# Side-chain changes in a nanobody against a PqqD family protein

The target was a PqqD family protein from Lachnospiraceae.

Target sequence: MKRYQLRYAAGTYWLSDTNPEGSVIPRPLELNETATEIWKMLEDGKKTEEIAEIFSEGNEGQKKEIQHDIEQFIDQLRQNNIDI

Starting nanobody, numbered sequentially along the chain like the target: QVQLQESGGGLVQAGGSLRLSCAASGRTIRNLIIGWFRQAPGKEREFVAAIEWYPGSTKYVDSVKGRFTISRDNSKNTVYLEMNSLKPEDTAVYYCGAQRFYLGNYYDEGKYDYWGQGTQVTVSS

The two are predicted to dock like this:
Amino acid sequence: MKRYQLRYAAGTYWLSDTNPEGSVIPRPLELNETATEIWKMLEDGKKTEEIAEIFSEGNEGQKKEIQHDIEQFIDQLRQNNIDI
Amino acid sequence: QVQLQESGGGLVQAGGSLRLSCAASGRTIRNLIIGWFRQAPGKEREFVAAIEWYPGSTKYVDSVKGRFTISRDNSKNTVYLEMNSLKPEDTAVYYCGAQRFYLGNYYDEGKYDYWGQGTQVTVSS
Repeated sequence: MKRYQLRYAAGTYWLSDTNPEGSVIPRPLELNETATEIWKMLEDGKKTEEIAEIFSEGNEGQKKEIQHDIEQFIDQLRQNNIDI
Repeated sequence: QVQLQESGGGLVQAGGSLRLSCAASGRTIRNLIIGWFRQAPGKEREFVAAIEWYPGSTKYVDSVKGRFTISRDNSKNTVYLEMNSLKPEDTAVYYCGAQRFYLGNYYDEGKYDYWGQGTQVTVSS
């Protein structure tokens, strides 16, 4: 059963922890549509390099930039108590 | 780093149309969120429209929905804002900005790392 659930509500996407650990109930995290799509790929088990390759369309410079951006996104998720 | 250059502004009568361009150089816009903001004299810069890089969804402030269309041409590294049915209250300097997808929501100007110089749009009565 998935710990994190995506919901669309109030015109935007929300990522929530449906089985939180500890004494603090985390607030849902608002994601833009781009972040939501990257989240779905990460949740499916794709590695950051693999996701970057999909979007780079054969350009190594773009791949590196996209991979860095995805790594920063993962860091932001972890700062918001979402461990993927 | 990315450099952004707006063009296409000018003077137009109410009910008229303009197309703004935001041409990027230095890097591809493919993995960036591109947004248009506007600032009227004495007012805060406000969100107008944005396009996300994947899957390419478009977002608009309510006052421009149905009148403005944002689009992206990755082959030209350019984003467009087509403005129809223009009103005097649309008069402003229009800025394009770019942000990385991971930090932003599209309407928060503080999340945009790169900005153009702006282009003036004036809509006369």

All structures and outcomes described here were computed, not measured.

## Trial 1: Y102→S and G104→S

Two residues in the binder's CDR3 loop became serine. Y102 had rested against target D69, Q72, F73 and Q76, and the backbone of G104 had hydrogen-bonded to target N32. For predicted binding, the pair was a probable wash, and the starting design remained the baseline.

S102 gave up the ring's contacts but formed a backbone hydrogen bond to target N32, while binder positions 101 and 104 lost theirs. Binder L103 settled against target F73, which may have compensated for the missing tyrosine.

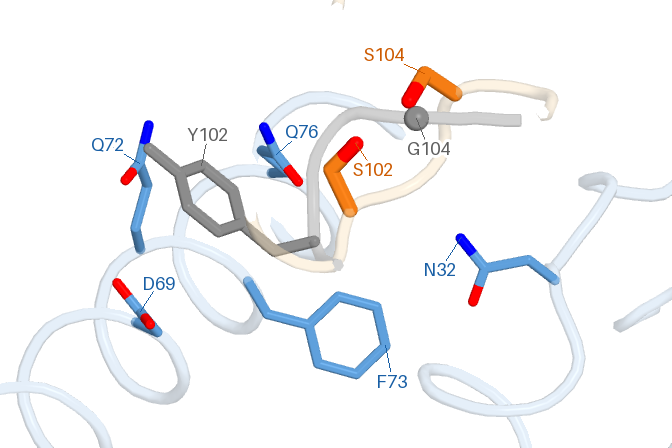
Y102→S and G104→S beside target N32, D69, Q72, F73 and Q76, with old side chains in gray, new ones in orange and target residues in blue. Throughout, dashed lines are the polar contacts of just the one model drawn; the description keeps to bonds found in a majority of the models.

## Trial 2: Y54→F and G104→R

Binder Y54, in CDR2, lost its hydroxyl, and G104 became arginine. Y54 had lain against target E37 and F55 with its backbone bonded to T34, while G104 had bonded to target N32. This variant's predicted binding was weaker than the baseline's, and both changes were dropped.

The complex could not be modelled reliably, so no contacts explained the loss, and neither change could be blamed alone.

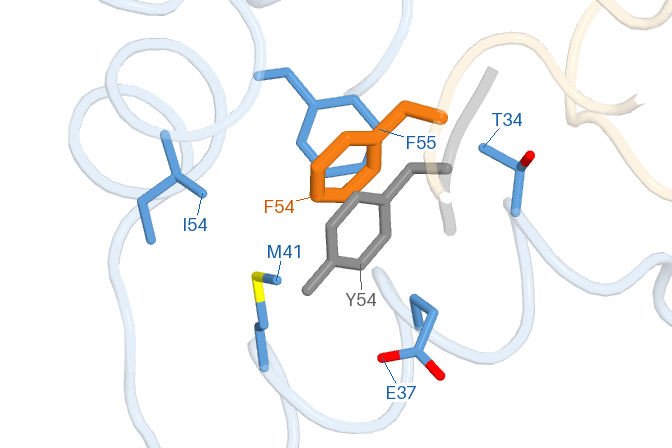
Y54→F, shown with target T34, E37, M41, I54 and F55.

## Trial 3: E52→D

Binder E52, in CDR2, was shortened to aspartate. It had touched target N32 and E33 and hydrogen-bonded to T34 and the backbone of E33 and T34, despite the like charge on E33. Modelled engagement of the target was comparable to the baseline's, and E52 stayed.

D52 lost those bonds and remained near the target's negative charge. New contacts elsewhere may have offset this, among them binder S57 against target E33 and a hydrogen bond from binder K59 to the backbone of target G11.

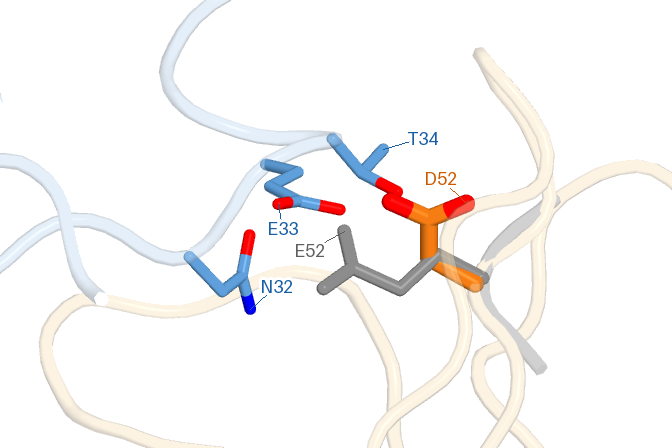
E52→D beside target N32, E33 and T34.

## Trial 4: L103→G

Binder L103, a CDR3 residue that had only grazed target Q76, became glycine. The change improved predicted affinity and was carried forward.

G103 made no lasting contact with the target, but the backbone of binder W53 gained a hydrogen bond to target T34. Glycine permits backbone shapes that other residues resist, so removing a little-used side chain may have let the binder seat more comfortably.

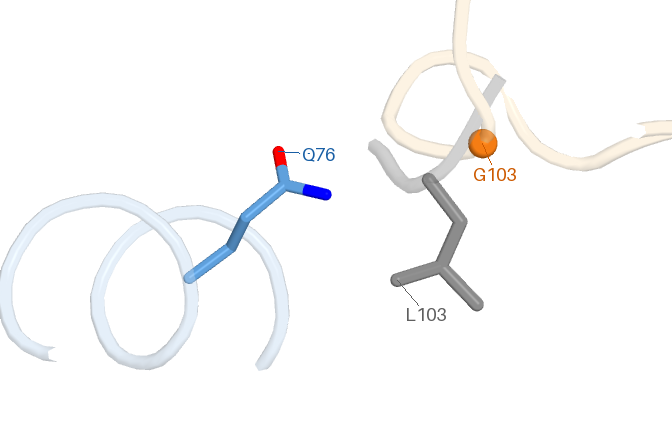
L103→G beside target Q76.

## Trial 5: R30→I and N31→L

Two polar residues in the binder's CDR1 became aliphatic. R30 had formed a salt bridge with target E57, and N31 had touched target I66 and hydrogen-bonded to D69. The changes seemed to help predicted binding, and both entered the baseline.

I30 lay against target F55 and I66, and L31 against target I38, F55 and I66. Covering this hydrophobic patch was probably worth more than the lost polar bonds, for which water competes. The trial did not separate the two contributions.

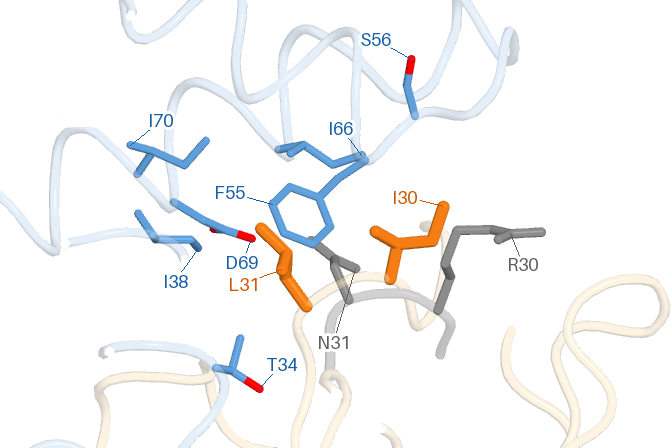
R30→I and N31→L among target residues including I38, F55, I66 and D69.

## Trial 6: L31→W

Binder L31, in contact with target I38, F55 and I66, was enlarged to tryptophan. The prediction was a probable impairment, and leucine was kept.

W31 reached the same target residues, but neighbouring binder I30 lost contact with target I66. Although binder F101 gained target I70, the bulky indole may have disturbed the fit of CDR1.

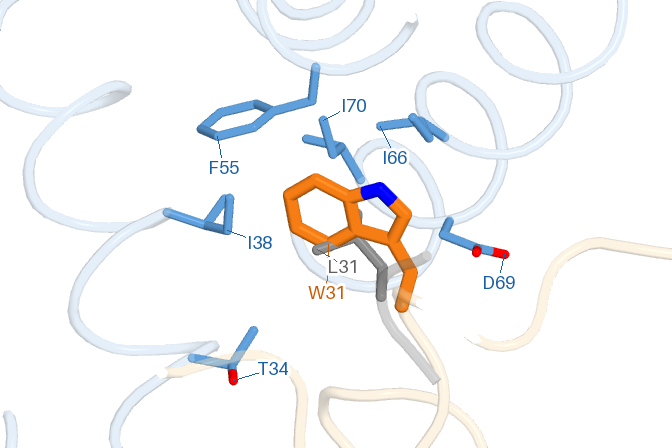
L31→W among target residues including I38, F55, I66 and I70.

## Trial 7: R27→K and I30→L

Both changes in the binder's CDR1 were conservative. R27 had leaned on target E65 and formed salt bridges with E65 and D69, while I30 had covered target F55 and I66. The variant was computed to bind more weakly than the baseline and was set aside.

K27 still touched target E65 but bridged only to D69, and L30 merely brushed target F55, Q62 and I66. The lost salt bridge, the looser hydrophobic fit or both could have been responsible.

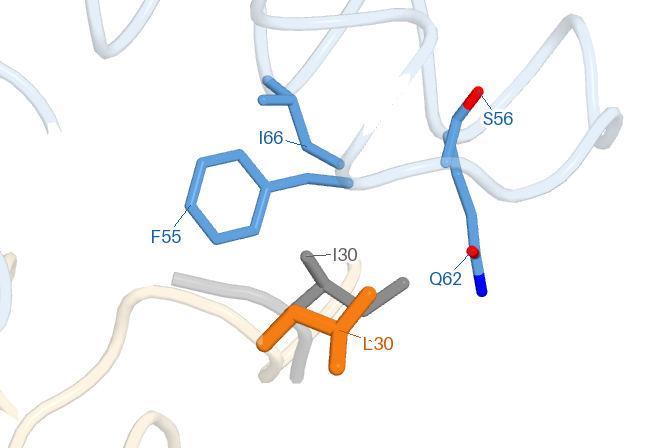
I30→L beside target F55, S56, Q62 and I66.

## Trial 8: L31→Y

Tyrosine replaced binder L31 at its seat against target I38, F55 and I66. Predicted engagement fell relative to the baseline, which kept L31.

Y31 retained only target I66. Binder I30 lost its contact with that residue, and binder R27 lost its salt bridge to target D69. Together with the tryptophan result, this suggested that the site suited a compact aliphatic side chain better than a large aromatic one.

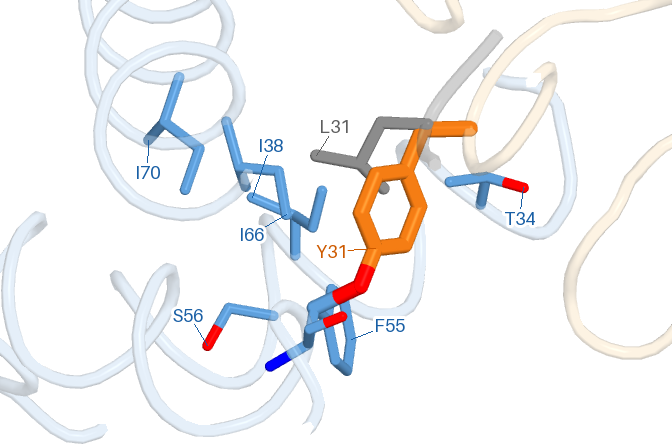
L31→Y among target residues including I38, F55 and I66.

## Trial 9: I30→S

Binder I30, which had rested on target F55 and I66, became a small, polar serine. The change weakened predicted affinity and was not kept.

S30 only skimmed those residues, and no other contacts shifted. The loss therefore pointed to isoleucine's hydrophobic contact as useful in its own right.

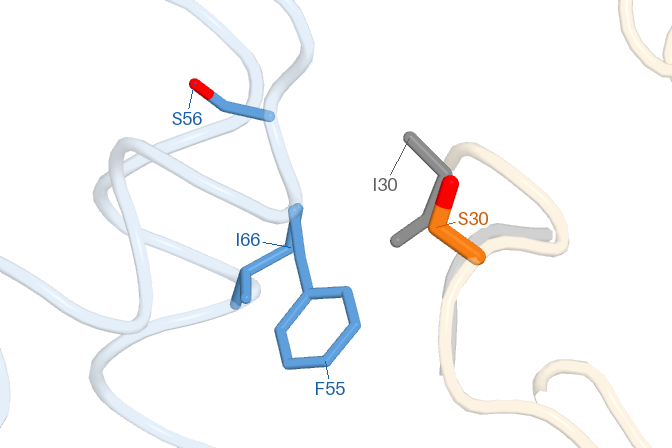
I30→S beside target F55, S56 and I66.

## Trial 10: F101→Q

Binder F101, in CDR3, became glutamine. Its ring had nestled among target T34, A35, I38, D69 and F73, and its backbone had bonded to N32. The change seemed to hurt predicted binding badly, and the baseline stood.

Q101 kept the backbone bond and hydrogen-bonded to target T34, but no longer reached A35, I38, D69 or F73. Binder W53 and Y102 also lost contacts. Several new hydrogen bonds apparently could not replace a ring buried against largely nonpolar helical surface.

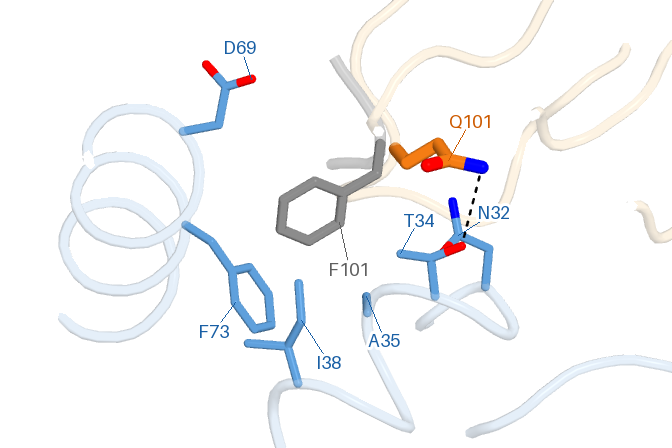
F101→Q among target N32, T34, A35, I38, D69 and F73.

## Trial 11: F101→D

Aspartate replaced the same binder ring, which had spanned the target surface from T34 and I38 to D69 and F73. The computed result was a probable impairment, and a large one, so F101 stayed.

D101 made only glancing contact with target N32 and Q76. Farther away, binder R27 stopped resting against target E65, and binder T28 lost target Q62. A short, charged side chain is costly to bury and may also have been repelled by target D69. Both replacements implied that F101 was a hydrophobic anchor.

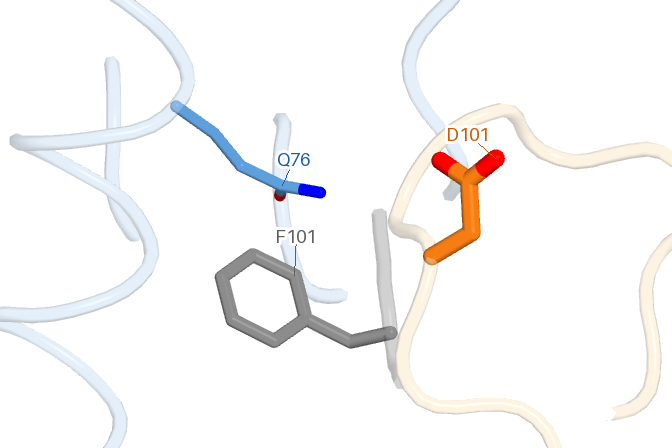
F101→D near target Q76, with the old binder laid onto the new pose.

## Trial 12: L32→Y

Binder L32, a CDR1 residue with no consistent target contact, became tyrosine. This variant's predicted binding was stronger than the baseline's, and it became the new baseline.

Y32 itself only brushed target D69. Binder T28 gained contact with target E65 and binder W53 with target E37, while binder Y102 lost a backbone hydrogen bond to target Q76. The benefit may have been indirect, through the positioning of nearby loops.

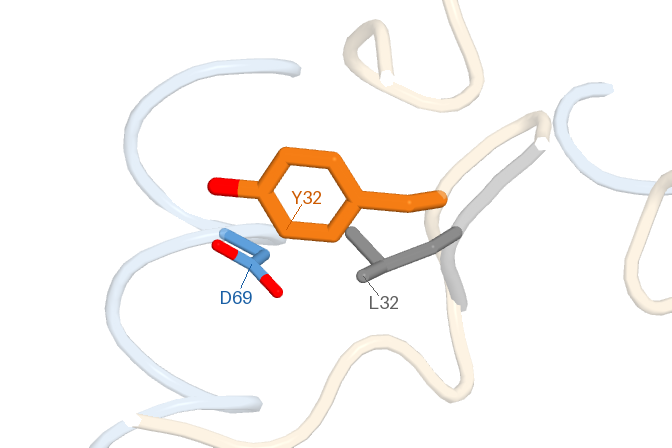
L32→Y beside target D69.

## Trial 13: Y106→I

Binder Y106, in CDR3, had lightly touched target N32 and was changed to isoleucine. Modelled engagement was reduced relative to the baseline, and tyrosine was retained.

I106 had no stable target contact. Binder W53 lost its contact and backbone hydrogen bond with target T34, while binder Y54 and P55 gained contacts. These scattered shifts did not clearly explain the loss.

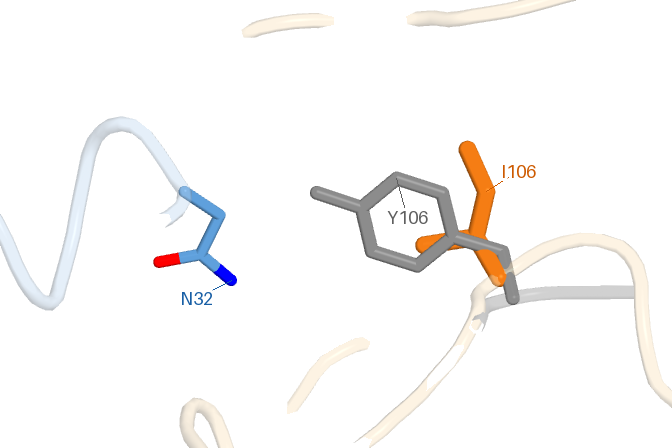
Y106→I beside target N32.

## Trial 14: P55→S

Binder P55, in CDR2, had made no lasting target contact and became serine. The change left predicted affinity about where it was and was not adopted.

S55 grazed target E33 and T34. Binder W53 lost its hold on target T34 and E37, but binder I30, L31 and Y54 gained contacts, so the rearrangements may have cancelled out.

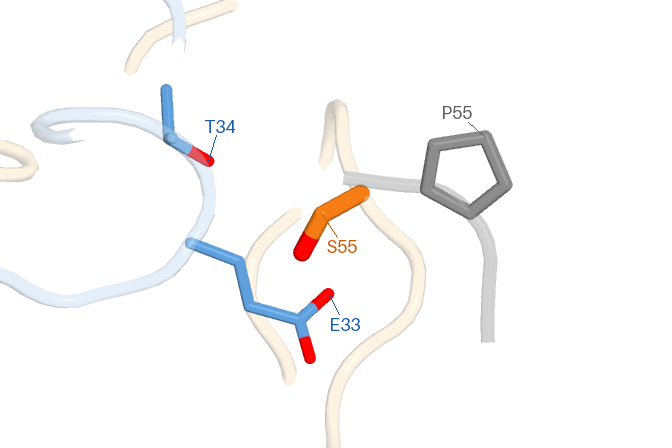
P55→S beside target E33 and T34.

## Trial 15: Y106→E

Glutamate replaced binder Y106, whose only link to the target had been a slight touch on N32. The change seemed to do little to predicted binding, and the baseline was unchanged.

E106 did not engage the target, and other contacts held. The touch on target N32 thus appeared dispensable, and its loss was unlikely to explain the isoleucine result.

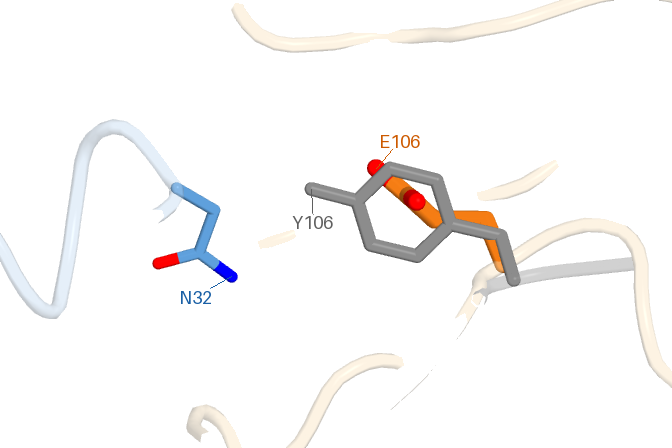
Y106→E beside target N32.

## Trial 16: I33→T and Y106→I

Binder I33, in CDR1, became threonine, and Y106 became isoleucine. Each had been in marginal contact with target N32. The prediction was a probable wash, and neither change was kept.

T33 still grazed target N32, whereas I106 made no persistent contact. Binder W53 lost target T34 and E37, while binder I30 and Y54 gained target F55 and binder L31 gained target T34. Because Y106→I alone had fared worse, threonine may have offset its cost.

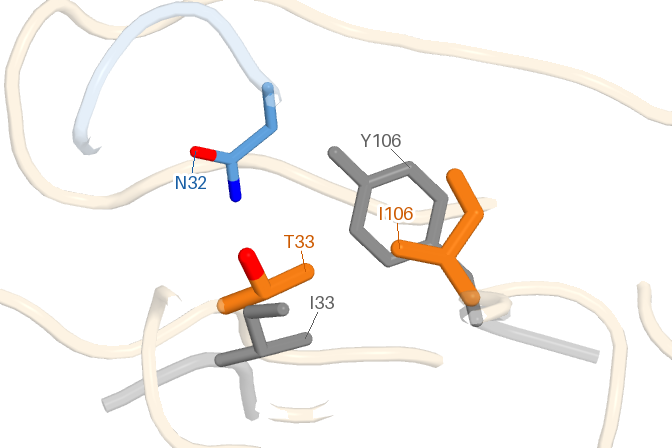
I33→T and Y106→I beside target N32.

## The resulting design

The best design carried R30→I, N31→L, L32→Y and L103→G. Its predicted binding was far better than that of the starting design, and its interface was modelled with confidence.

Final sequence: QVQLQESGGGLVQAGGSLRLSCAASGRTIILYIIGWFRQAPGKEREFVAAIEWYPGSTKYVDSVKGRFTISRDNSKNTVYLEMNSLKPEDTAVYYCGAQRFYGGNYYDEGKYDYWGQGTQVTVSS

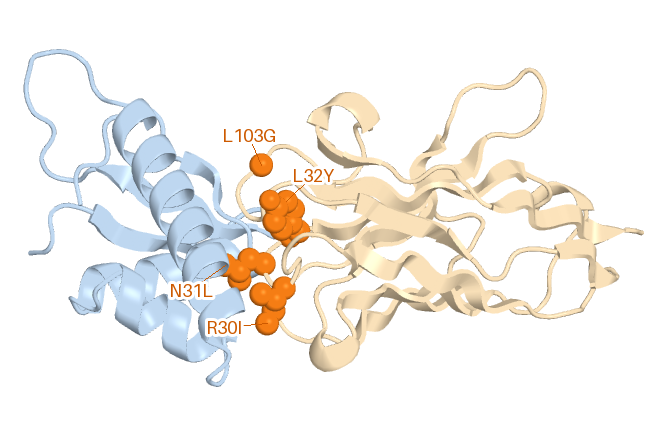
The whole final complex, with the target in pale blue, the binder in pale orange and side chains that differ from the start as orange spheres.

## What this target wanted from a binder

Above all, the predictions favored hydrophobic cover for the target's helices. Binder position 101 called for phenylalanine against target T34, A35, I38 and F73, and polar or acidic replacements there caused the largest losses. The adjoining target patch of I38, F55 and I66 favored medium-sized aliphatic side chains, with isoleucine at binder position 30 and leucine at 31.

Polar contacts bordered this core. Binder R27 paired with target D69, and binder E52, S57 and the CDR2 backbone hydrogen-bonded around target E33 and T34, although aspartate was tolerated at 52. Glycine at binder position 103 and tyrosine at 32 were also favored despite little direct contact, perhaps because they helped the loops settle.

The predictions argued against polar side chains at binder position 101, serine at 30, large aromatics at 31 and isoleucine alone at 106. They also disfavored R27→K with I30→L and Y54→F with G104→R, each tested only as a pair. At the core of this site, they favored a well-fitted nonpolar side chain over an added hydrogen bond.